The starting design is a 72-residue minibinder with two strands and two helices, set against a siderophore-interacting protein from Microbacterium. All structures and changes in binding described here are computed, not measured.

Target sequence: MGWTGYGLHWHPGDAGRFLIIADETAFPAVRGILDSLGPDARAEVILECGHPADDLISPAAPDTTRVHRVLRDAPDSTAIERAVHAWGATHGASAREDTAFYAWIAGESGMTTGIRRYLTSDLGIPKDRVSFLGYWRRGGPLVG

Starting binder: SLDVDMTFEDGKLKLKVKGKASPKKKRKVEKHVKYFLEYYEKLAKRGDPEAQQVAKNMIKGLKKVLEQIKNQ

Modelled complex:
Amino acid sequence: MGWTGYGLHWHPGDAGRFLIIADETAFPAVRGILDSLGPDARAEVILECGHPADDLISPAAPDTTRVHRVLRDAPDSTAIERAVHAWGATHGASAREDTAFYAWIAGESGMTTGIRRYLTSDLGIPKDRVSFLGYWRRGGPLVG
Amino acid sequence: SLDVDMTFEDGKLKLKVKGKASPKKKRKVEKHVKYFLEYYEKLAKRGDPEAQQVAKNMIKGLKKVLEQIKNQ
């Protein structure tokens, strides 16, 4: 990978259990992260797209990686937030207690901020185990 | 080491080259930048209209990164 922590905000330390959340603007970074993982890493990947043809995570993912895709169902869609909340209902408590857990979130700024808040404030995952990067903002200056 | 930094300035995502590269690191970064370019050129042609615009901005920044790497 040609990127460092400045470029991706990817600072997993010794983590071995990952939650990776992104929309289509960050898919190349997601692929780079998955290619960097060791064979023992466990990853759950939740991807939001505006179109089904935006499928860009190719088969290089390890057997221990699960990829969930959601389609944006409106301009103000909450589909990816709902998918993350479903994940949290099942896995949130174990992730909070797991010092090997690390989360990475990238895409639209409202989405990344909201999911980070859910993971840290609602689920209690320490802030140093959650990273996020806003690539764009819906209706904002990035559209221009 | 040579890194590509992404920043948010004046409401726009910007890409900057940081550091200097050995020849080996330069080739590795160029390969990744070219992969990102191929992806964003596809995204710019379809998908959510706002994501298309992000892709167009990424293409511009990534081309400048390649130029800067070649001129080191």

The binder's strands lie against the target's Trp3, Gly7, Leu8 and Tyr135. Its first helix covers the target's Pro28, with binder Tyr39 and Tyr40 hydrogen bonding to the backbone of target Glu24 and Thr25. The second helix meets the target's last loop around Trp136 and Arg138. Each design below mutates the parent sequence, meaning the best one so far.

## Design 1: F8Q, L43H, E50M

Binder Phe8, on the first strand, has no steady contact. Leu43, on the first helix, rests against target Glu24, and Glu50, on the second, forms a salt bridge with target Arg138. With all three mutated, the binder is predicted to grip far more loosely. No reliable pose emerges, so the loss cannot be traced to any one mutation.

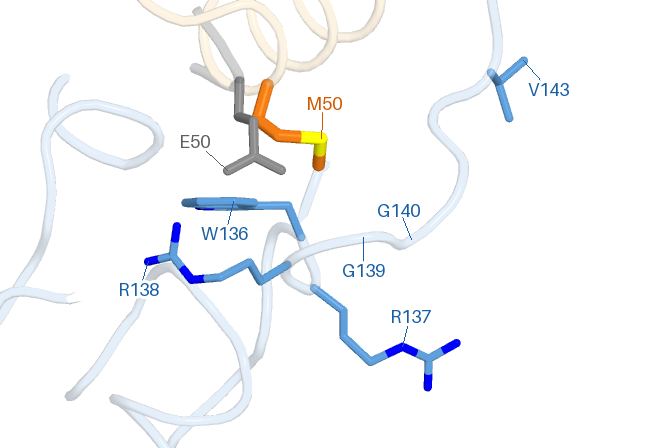
E50M near target Trp136 and Arg138, with the old side chain gray, the new one orange and target residues blue. Each close-up shows one of several predicted models, with close polar atoms joined by dashes; the description keeps to bonds found in a majority of the models.

## Design 2: A51Y

Ala51, on the binder's second helix, only grazes target Glu24 and Thr25. Predicted binding after A51Y is stronger, and this becomes the parent sequence. The tyrosine reaches target Asp23, Glu24, Thr25 and Trp136 and hydrogen bonds to Arg72. Filling that space probably outweighs the loss of binder Asp48's salt bridge to target Arg138.

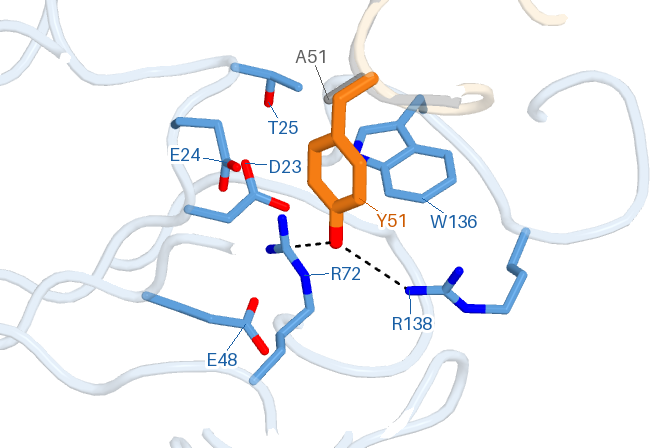
A51Y among target Asp23, Glu24, Thr25, Arg72 and Trp136.

## Design 3: L2F

Leu2, near the binder's N-terminus, makes no lasting contact with the target. L2F is predicted to be beneficial and is kept. The phenylalanine makes none either, but binder Phe8 now meets target Ser109 and Trp136, and binder Gly11 gains a backbone hydrogen bond with target Arg137. The effect may be indirect, through how the strands settle.

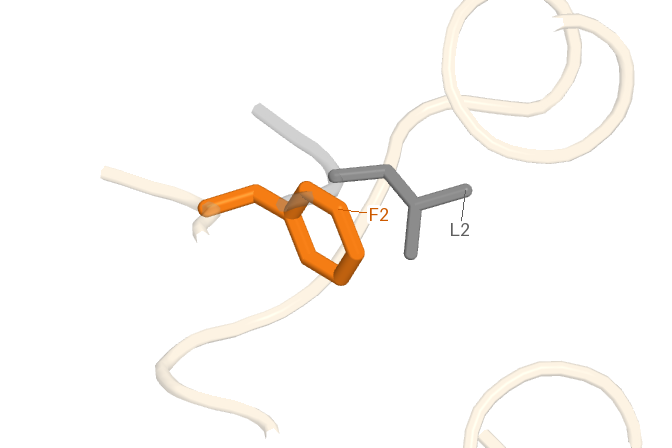
L2F, with no target residue close enough to draw.

## Design 4: K25E

Lys25 sits on the binder's first helix, clear of the target. Carrying K25E, the binder forms a stronger modelled interaction, so the mutation stays. The contacts do not explain this, as the glutamate is also clear of the target. It might ease repulsion within a lysine-rich stretch of the binder.

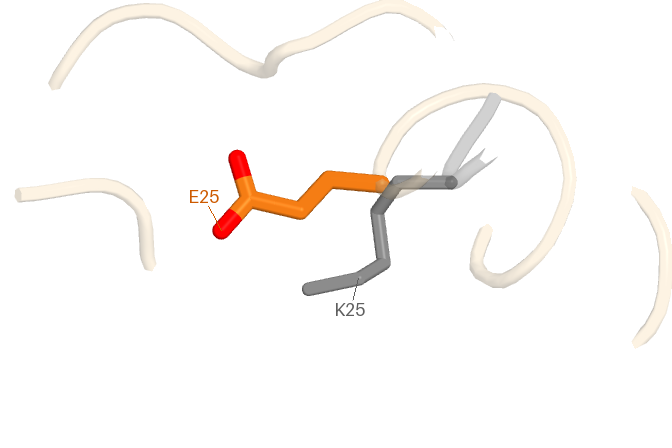
K25E, with no target residue within drawing range.

## Design 5: H32L, R46L, E50W

On the binder's first helix, His32 touches target Trp3 and Arg46 brushes target His51, while Glu50 holds its salt bridge to target Arg138. Together these mutations are expected to weaken the complex, and they are dropped.

Leu32 meets target Thr4, Leu46 has no steady partner, and Trp50 spreads along the target's last loop. The salt bridge disappears, as do the backbone hydrogen bonds from binder Gly11 and Leu13. The added nonpolar surface apparently fails to replace them.

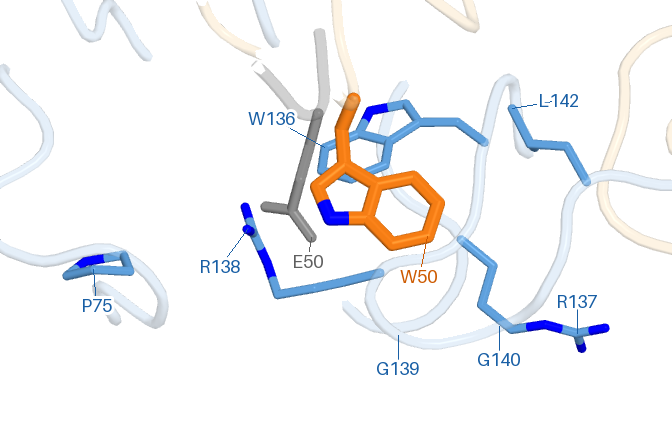
E50W beside target Trp136, Arg138, Gly139, Gly140 and Leu142.

## Design 6: L43V

Binder Leu43 leans on target Glu24. Once it becomes valine, the predicted grip is much looser, and leucine stays. Val43 loses that contact and only skims target Asp54, while binder Tyr35 leaves target Pro28. Valine is shorter and less suited to helices, and either could matter here.

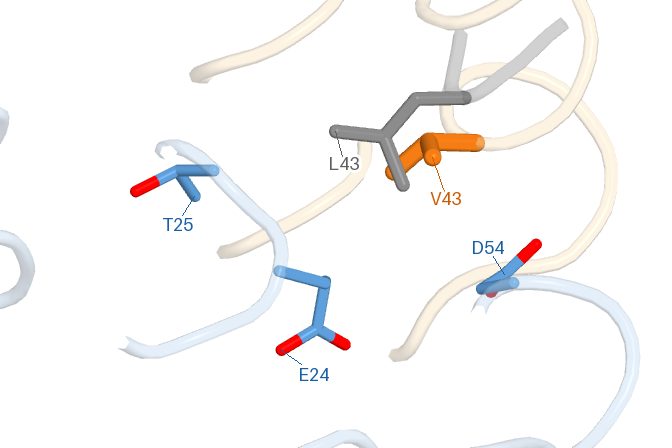
L43V near target Glu24, Thr25 and Asp54.

## Design 7: L13F

Leu13, on the binder's second strand, touches target Leu133 and Tyr135 and shares a backbone hydrogen bond with the latter. Computed binding after L13F is far weaker, so it is set aside. Phenylalanine still touches Tyr135 but loses Leu133 and the hydrogen bond, and binder Gly11 loses its backbone bond too. The ring probably holds the strand too far out.

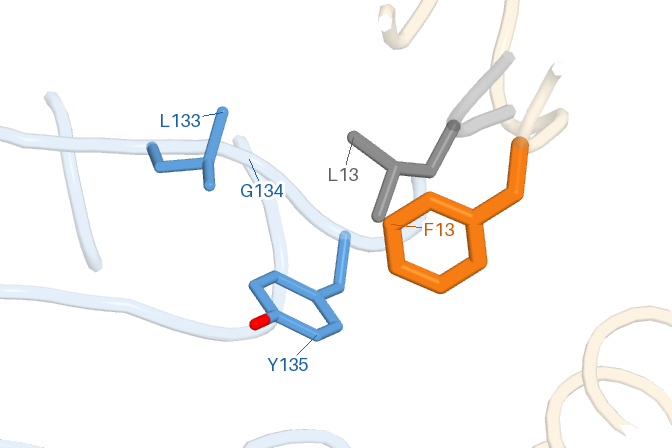
L13F against target Leu133, Gly134 and Tyr135.

## Design 8: M6K, E50D, V54L

Binder Met6 lies against target Gly7 and Leu8, Glu50 pairs with target Arg138, and Val54 touches target Thr25 and Trp136. The combination is predicted to be strongly detrimental and is discarded.

Lys6 hydrogen bonds to target Tyr135 but loses the backbone bond that Met6 made with target His9. Asp50 keeps the salt bridge, and Leu54 keeps valine's partners. Burying a charge at position 6 is a plausible cost, though it is not tested alone.

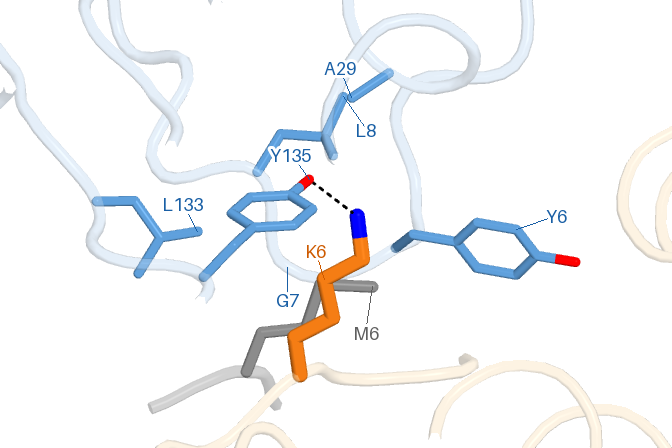
M6K among target Tyr6, Gly7, Leu8 and Tyr135.

## Design 9: G11W

Gly11, in the turn between the binder's strands, shares a backbone hydrogen bond with target Arg137. Carrying G11W, the binder has a weaker predicted interaction, and glycine remains. The tryptophan touches target Trp136, Gly140 and Pro141, but its backbone now pairs with Tyr135. Binder Phe8 loses target Ser109, Gly134 and Trp136, suggesting that the new bulk pulls the strands out of register with the target.

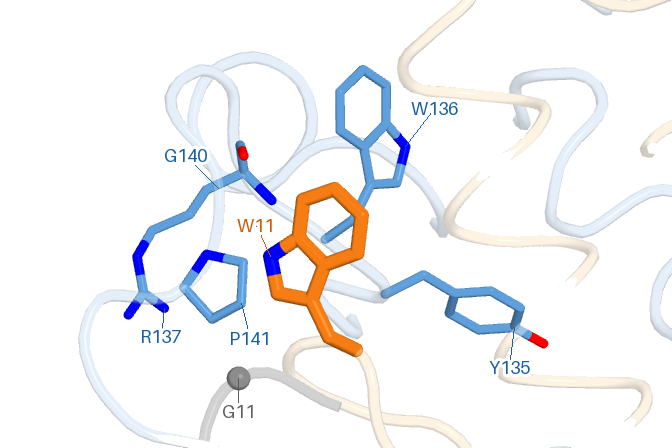
G11W near target Tyr135, Trp136, Arg137 and Pro141, with the old binder laid onto the new pose.

## Design 10: H32L, F36W, Y51N

Binder His32 touches target Trp3, and Phe36, a helical turn away, touches both Trp3 and Pro28. Binder Tyr51 hydrogen bonds to target Glu48 and Arg72. The three mutations are expected to strengthen the complex, and all enter the parent sequence.

Leu32 stays on target Trp3, now joined by binder Val33, and Trp36 extends to target Leu8 and Ala29. Asn51 gives up most of tyrosine's partners but hydrogen bonds to target Glu24. Fuller coverage of the nonpolar patch may explain the gain, although no single mutation can be credited.

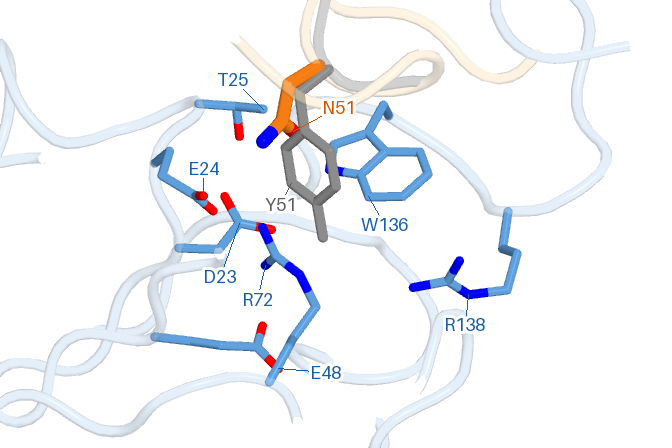
Y51N near target Glu24, Thr25, Glu48 and Arg72.

## Design 11: D3F

Asp3, on the binder's first strand, hydrogen bonds to the backbone of target Gly7. Once D3F is made, the modelled grip is about as tight as before, and the parent sequence stands. Phenylalanine rests against target Tyr6 instead, so either the exchange is even or neither contact matters much.

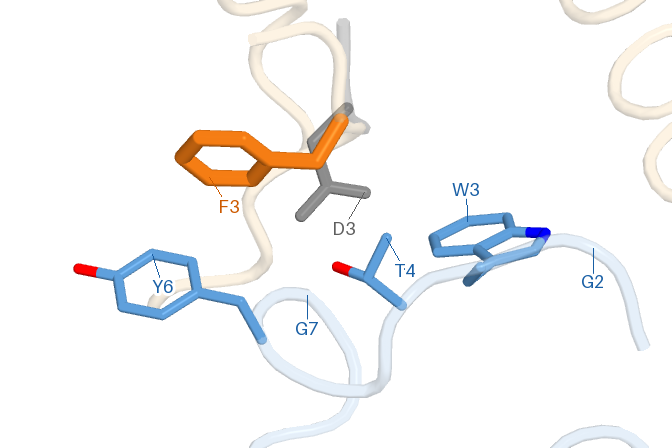
D3F beside target Tyr6 and Gly7.

## Design 12: W36F, N51A, Q53E

Binder Trp36 spans target Trp3, Leu8, Pro28 and Ala29. On the binder's second helix, Asn51 hydrogen bonds to target Glu24 and Gln53 touches target Leu142. Predicted binding after these mutations is much weaker, and none is kept.

Phe36 no longer reaches target Leu8 or Ala29, and Ala51 cannot make the hydrogen bond. Glu53 still touches Leu142, while binder Asp48 ends up near the like-charged target Glu24. Thinner packing and charge repulsion could both contribute.

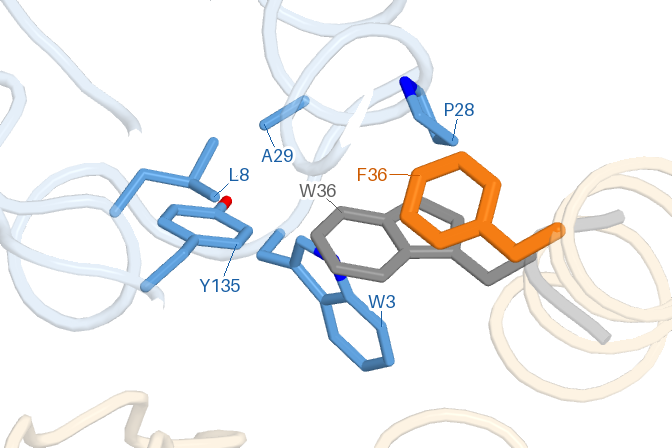
W36F among target Trp3, Leu8, Pro28 and Ala29.

## Design 13: F8W, K12E, Y35R

Binder Phe8 lies along target Ser109 and Gly134 through Trp136. Lys12 touches target Leu142, and Tyr35 covers target Pro28 and Arg31. This set is computed to be detrimental and is left behind.

Trp8 trades target Ser109 for Arg137, Glu12 loses its contact, and binder Leu13 loses its backbone bond. Arg35 sits close to target Arg31, where repulsion is a likely part of the cost.

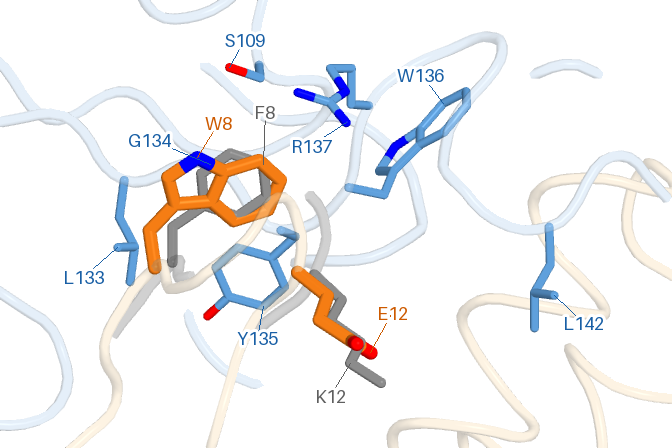
F8W and K12E near target Ser109, Tyr135, Trp136, Arg137 and Leu142.

## Design 14: M58R

Met58, on the binder's second helix, nestles against target Tyr135. Carrying M58R, the binder forms a far weaker modelled interaction, so methionine stays. Arginine hydrogen bonds to the Tyr135 backbone, but binder Lys12 and Asn57 lose target Leu142. One hydrogen bond probably cannot pay for placing a charge in this nonpolar spot.

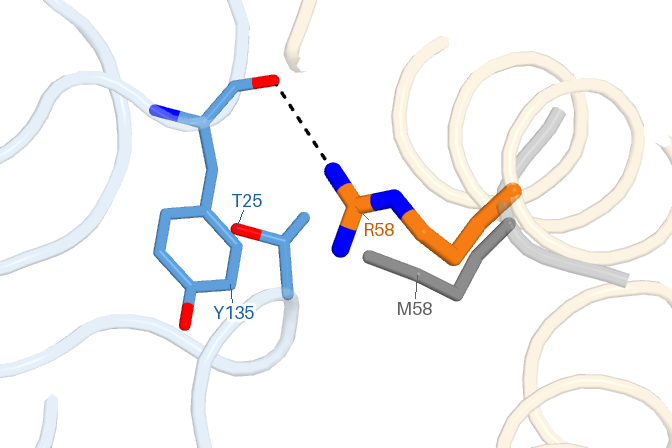
M58R near target Thr25 and Tyr135.

## Design 15: K12R

Lys12, on the binder's second strand, touches target Leu142. K12R is expected to leave the complex essentially unchanged and is not adopted. Arginine makes the same contact, as suits another long, positively charged side chain.

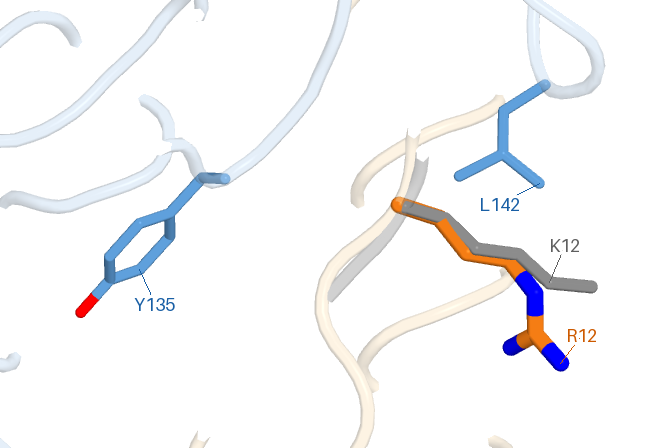
K12R beside target Tyr135 and Leu142.

## Design 16: V4A

Val4, on the binder's first strand, sits against target Trp3. Once it is trimmed to alanine, the predicted grip loosens sharply, and valine is retained. Ala4 still touches Trp3, but binder Met6 loses target Gly7 and its backbone bond to His9, and binder Phe8 loses target Ser109. Valine's branched, strand-favoring side chain seems to seat the whole strand.

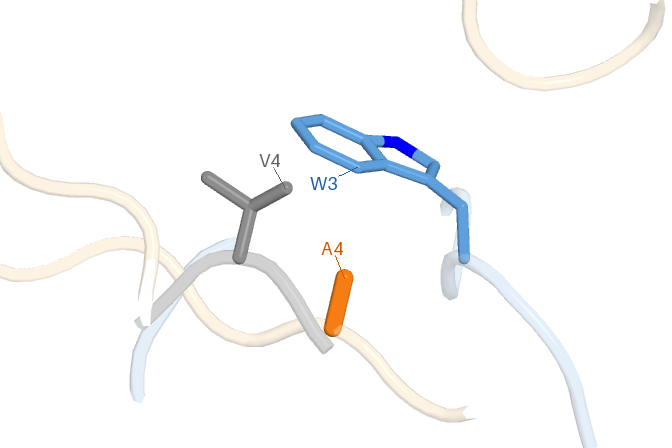
V4A against target Trp3.

## Design 17: N51A

Binder Asn51 touches and hydrogen bonds to target Glu24. Computed binding after N51A is about the same, so asparagine stays. Alanine keeps the contact without the hydrogen bond, which appears dispensable. This points to W36F, Q53E or the combination as the source of the loss in design 12.

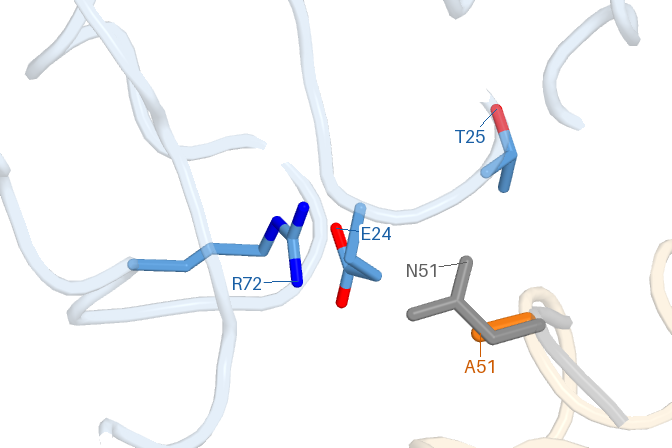
N51A near target Glu24, Thr25 and Arg72.

## Design 18: D3S

Binder Asp3 hydrogen bonds to the backbone of target Gly7. D3S is predicted to be inconsequential and is not carried forward. Serine has no steady contact, so together with D3F it suggests that this position contributes little.

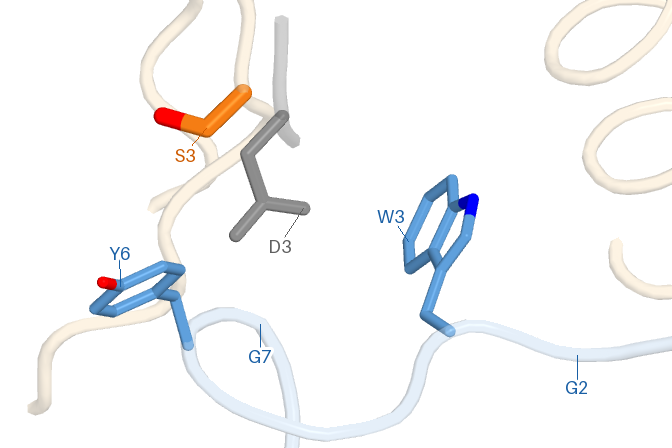
D3S near target Trp3, Tyr6 and Gly7.

## Design 19: V54W

Binder Val54 fits among target Thr25, Trp136 and Leu142. Carrying V54W, the binder has a much weaker predicted interaction, and the mutation is dropped. The pose shifts: tryptophan keeps Thr25 but meets Tyr135 in place of Trp136 and Leu142, and binder Met6 loses its backbone bond to target His9. The site appears too small for the ring.

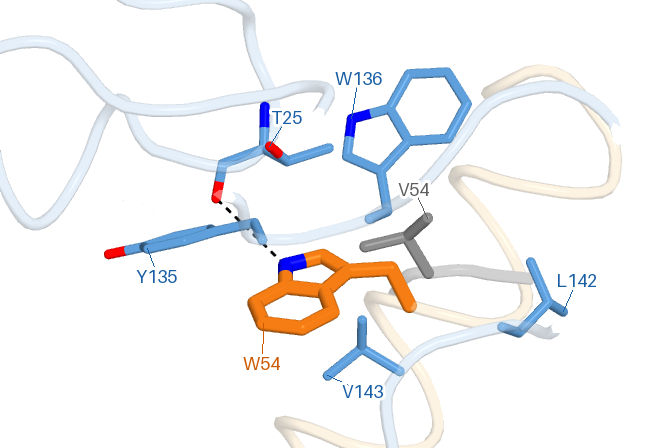
V54W among target Thr25, Tyr135, Trp136 and Leu142.

## What the predictions favor

The best overall is design 10, which differs from the start by L2F, K25E, H32L, F36W and A51N. Its interface is modelled with confidence, and its predicted binding is far stronger than the starting design's.

Final binder: SFDVDMTFEDGKLKLKVKGKASPKEKRKVEKLVKYWLEYYEKLAKRGDPENQQVAKNMIKGLKKVLEQIKNQ

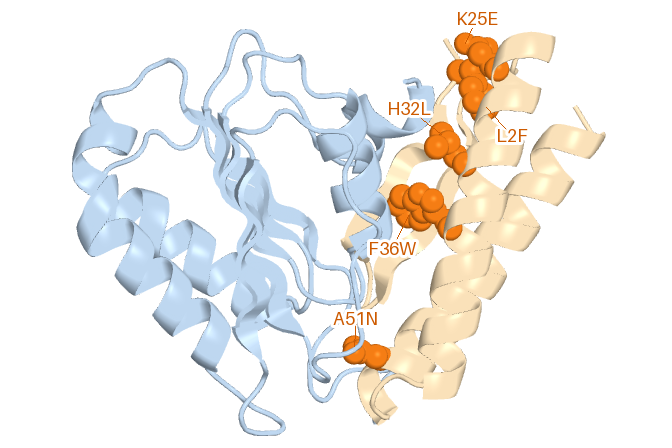
The final complex, with the target pale blue, the binder pale orange and side chains that differ from the start as orange spheres.

The predictions favor nonpolar cover for the target's Trp3, Leu8 and Pro28. Binder Val4 matters on its own, while Leu32 and Trp36 have support only from combined mutations. Around target Tyr135 and Trp136, modest nonpolar side chains are preferred at binder Leu13, Val54 and Met58, with glycine at 11 and the backbone hydrogen bonds from Met6 and Leu13 intact. Binder Leu43 suits target Glu24 far better than valine does.

The best design also keeps the hydrogen bonds from binder Tyr39 and Tyr40 and the salt bridge from Glu50 to target Arg138, though none is tested alone. Binder positions 3 and 51 tolerate quite different side chains, and 12 accepts lysine or arginine. Phe2 and Glu25 are favored without touching the target.

The predictions argue against large rings at binder positions 11, 13 and 54, smaller side chains at 4 and 43, and arginine at 58. Positive charge at 6 or 35 is also suspect. Above all, they disfavor new contacts that come at the cost of the strands' fit against the target.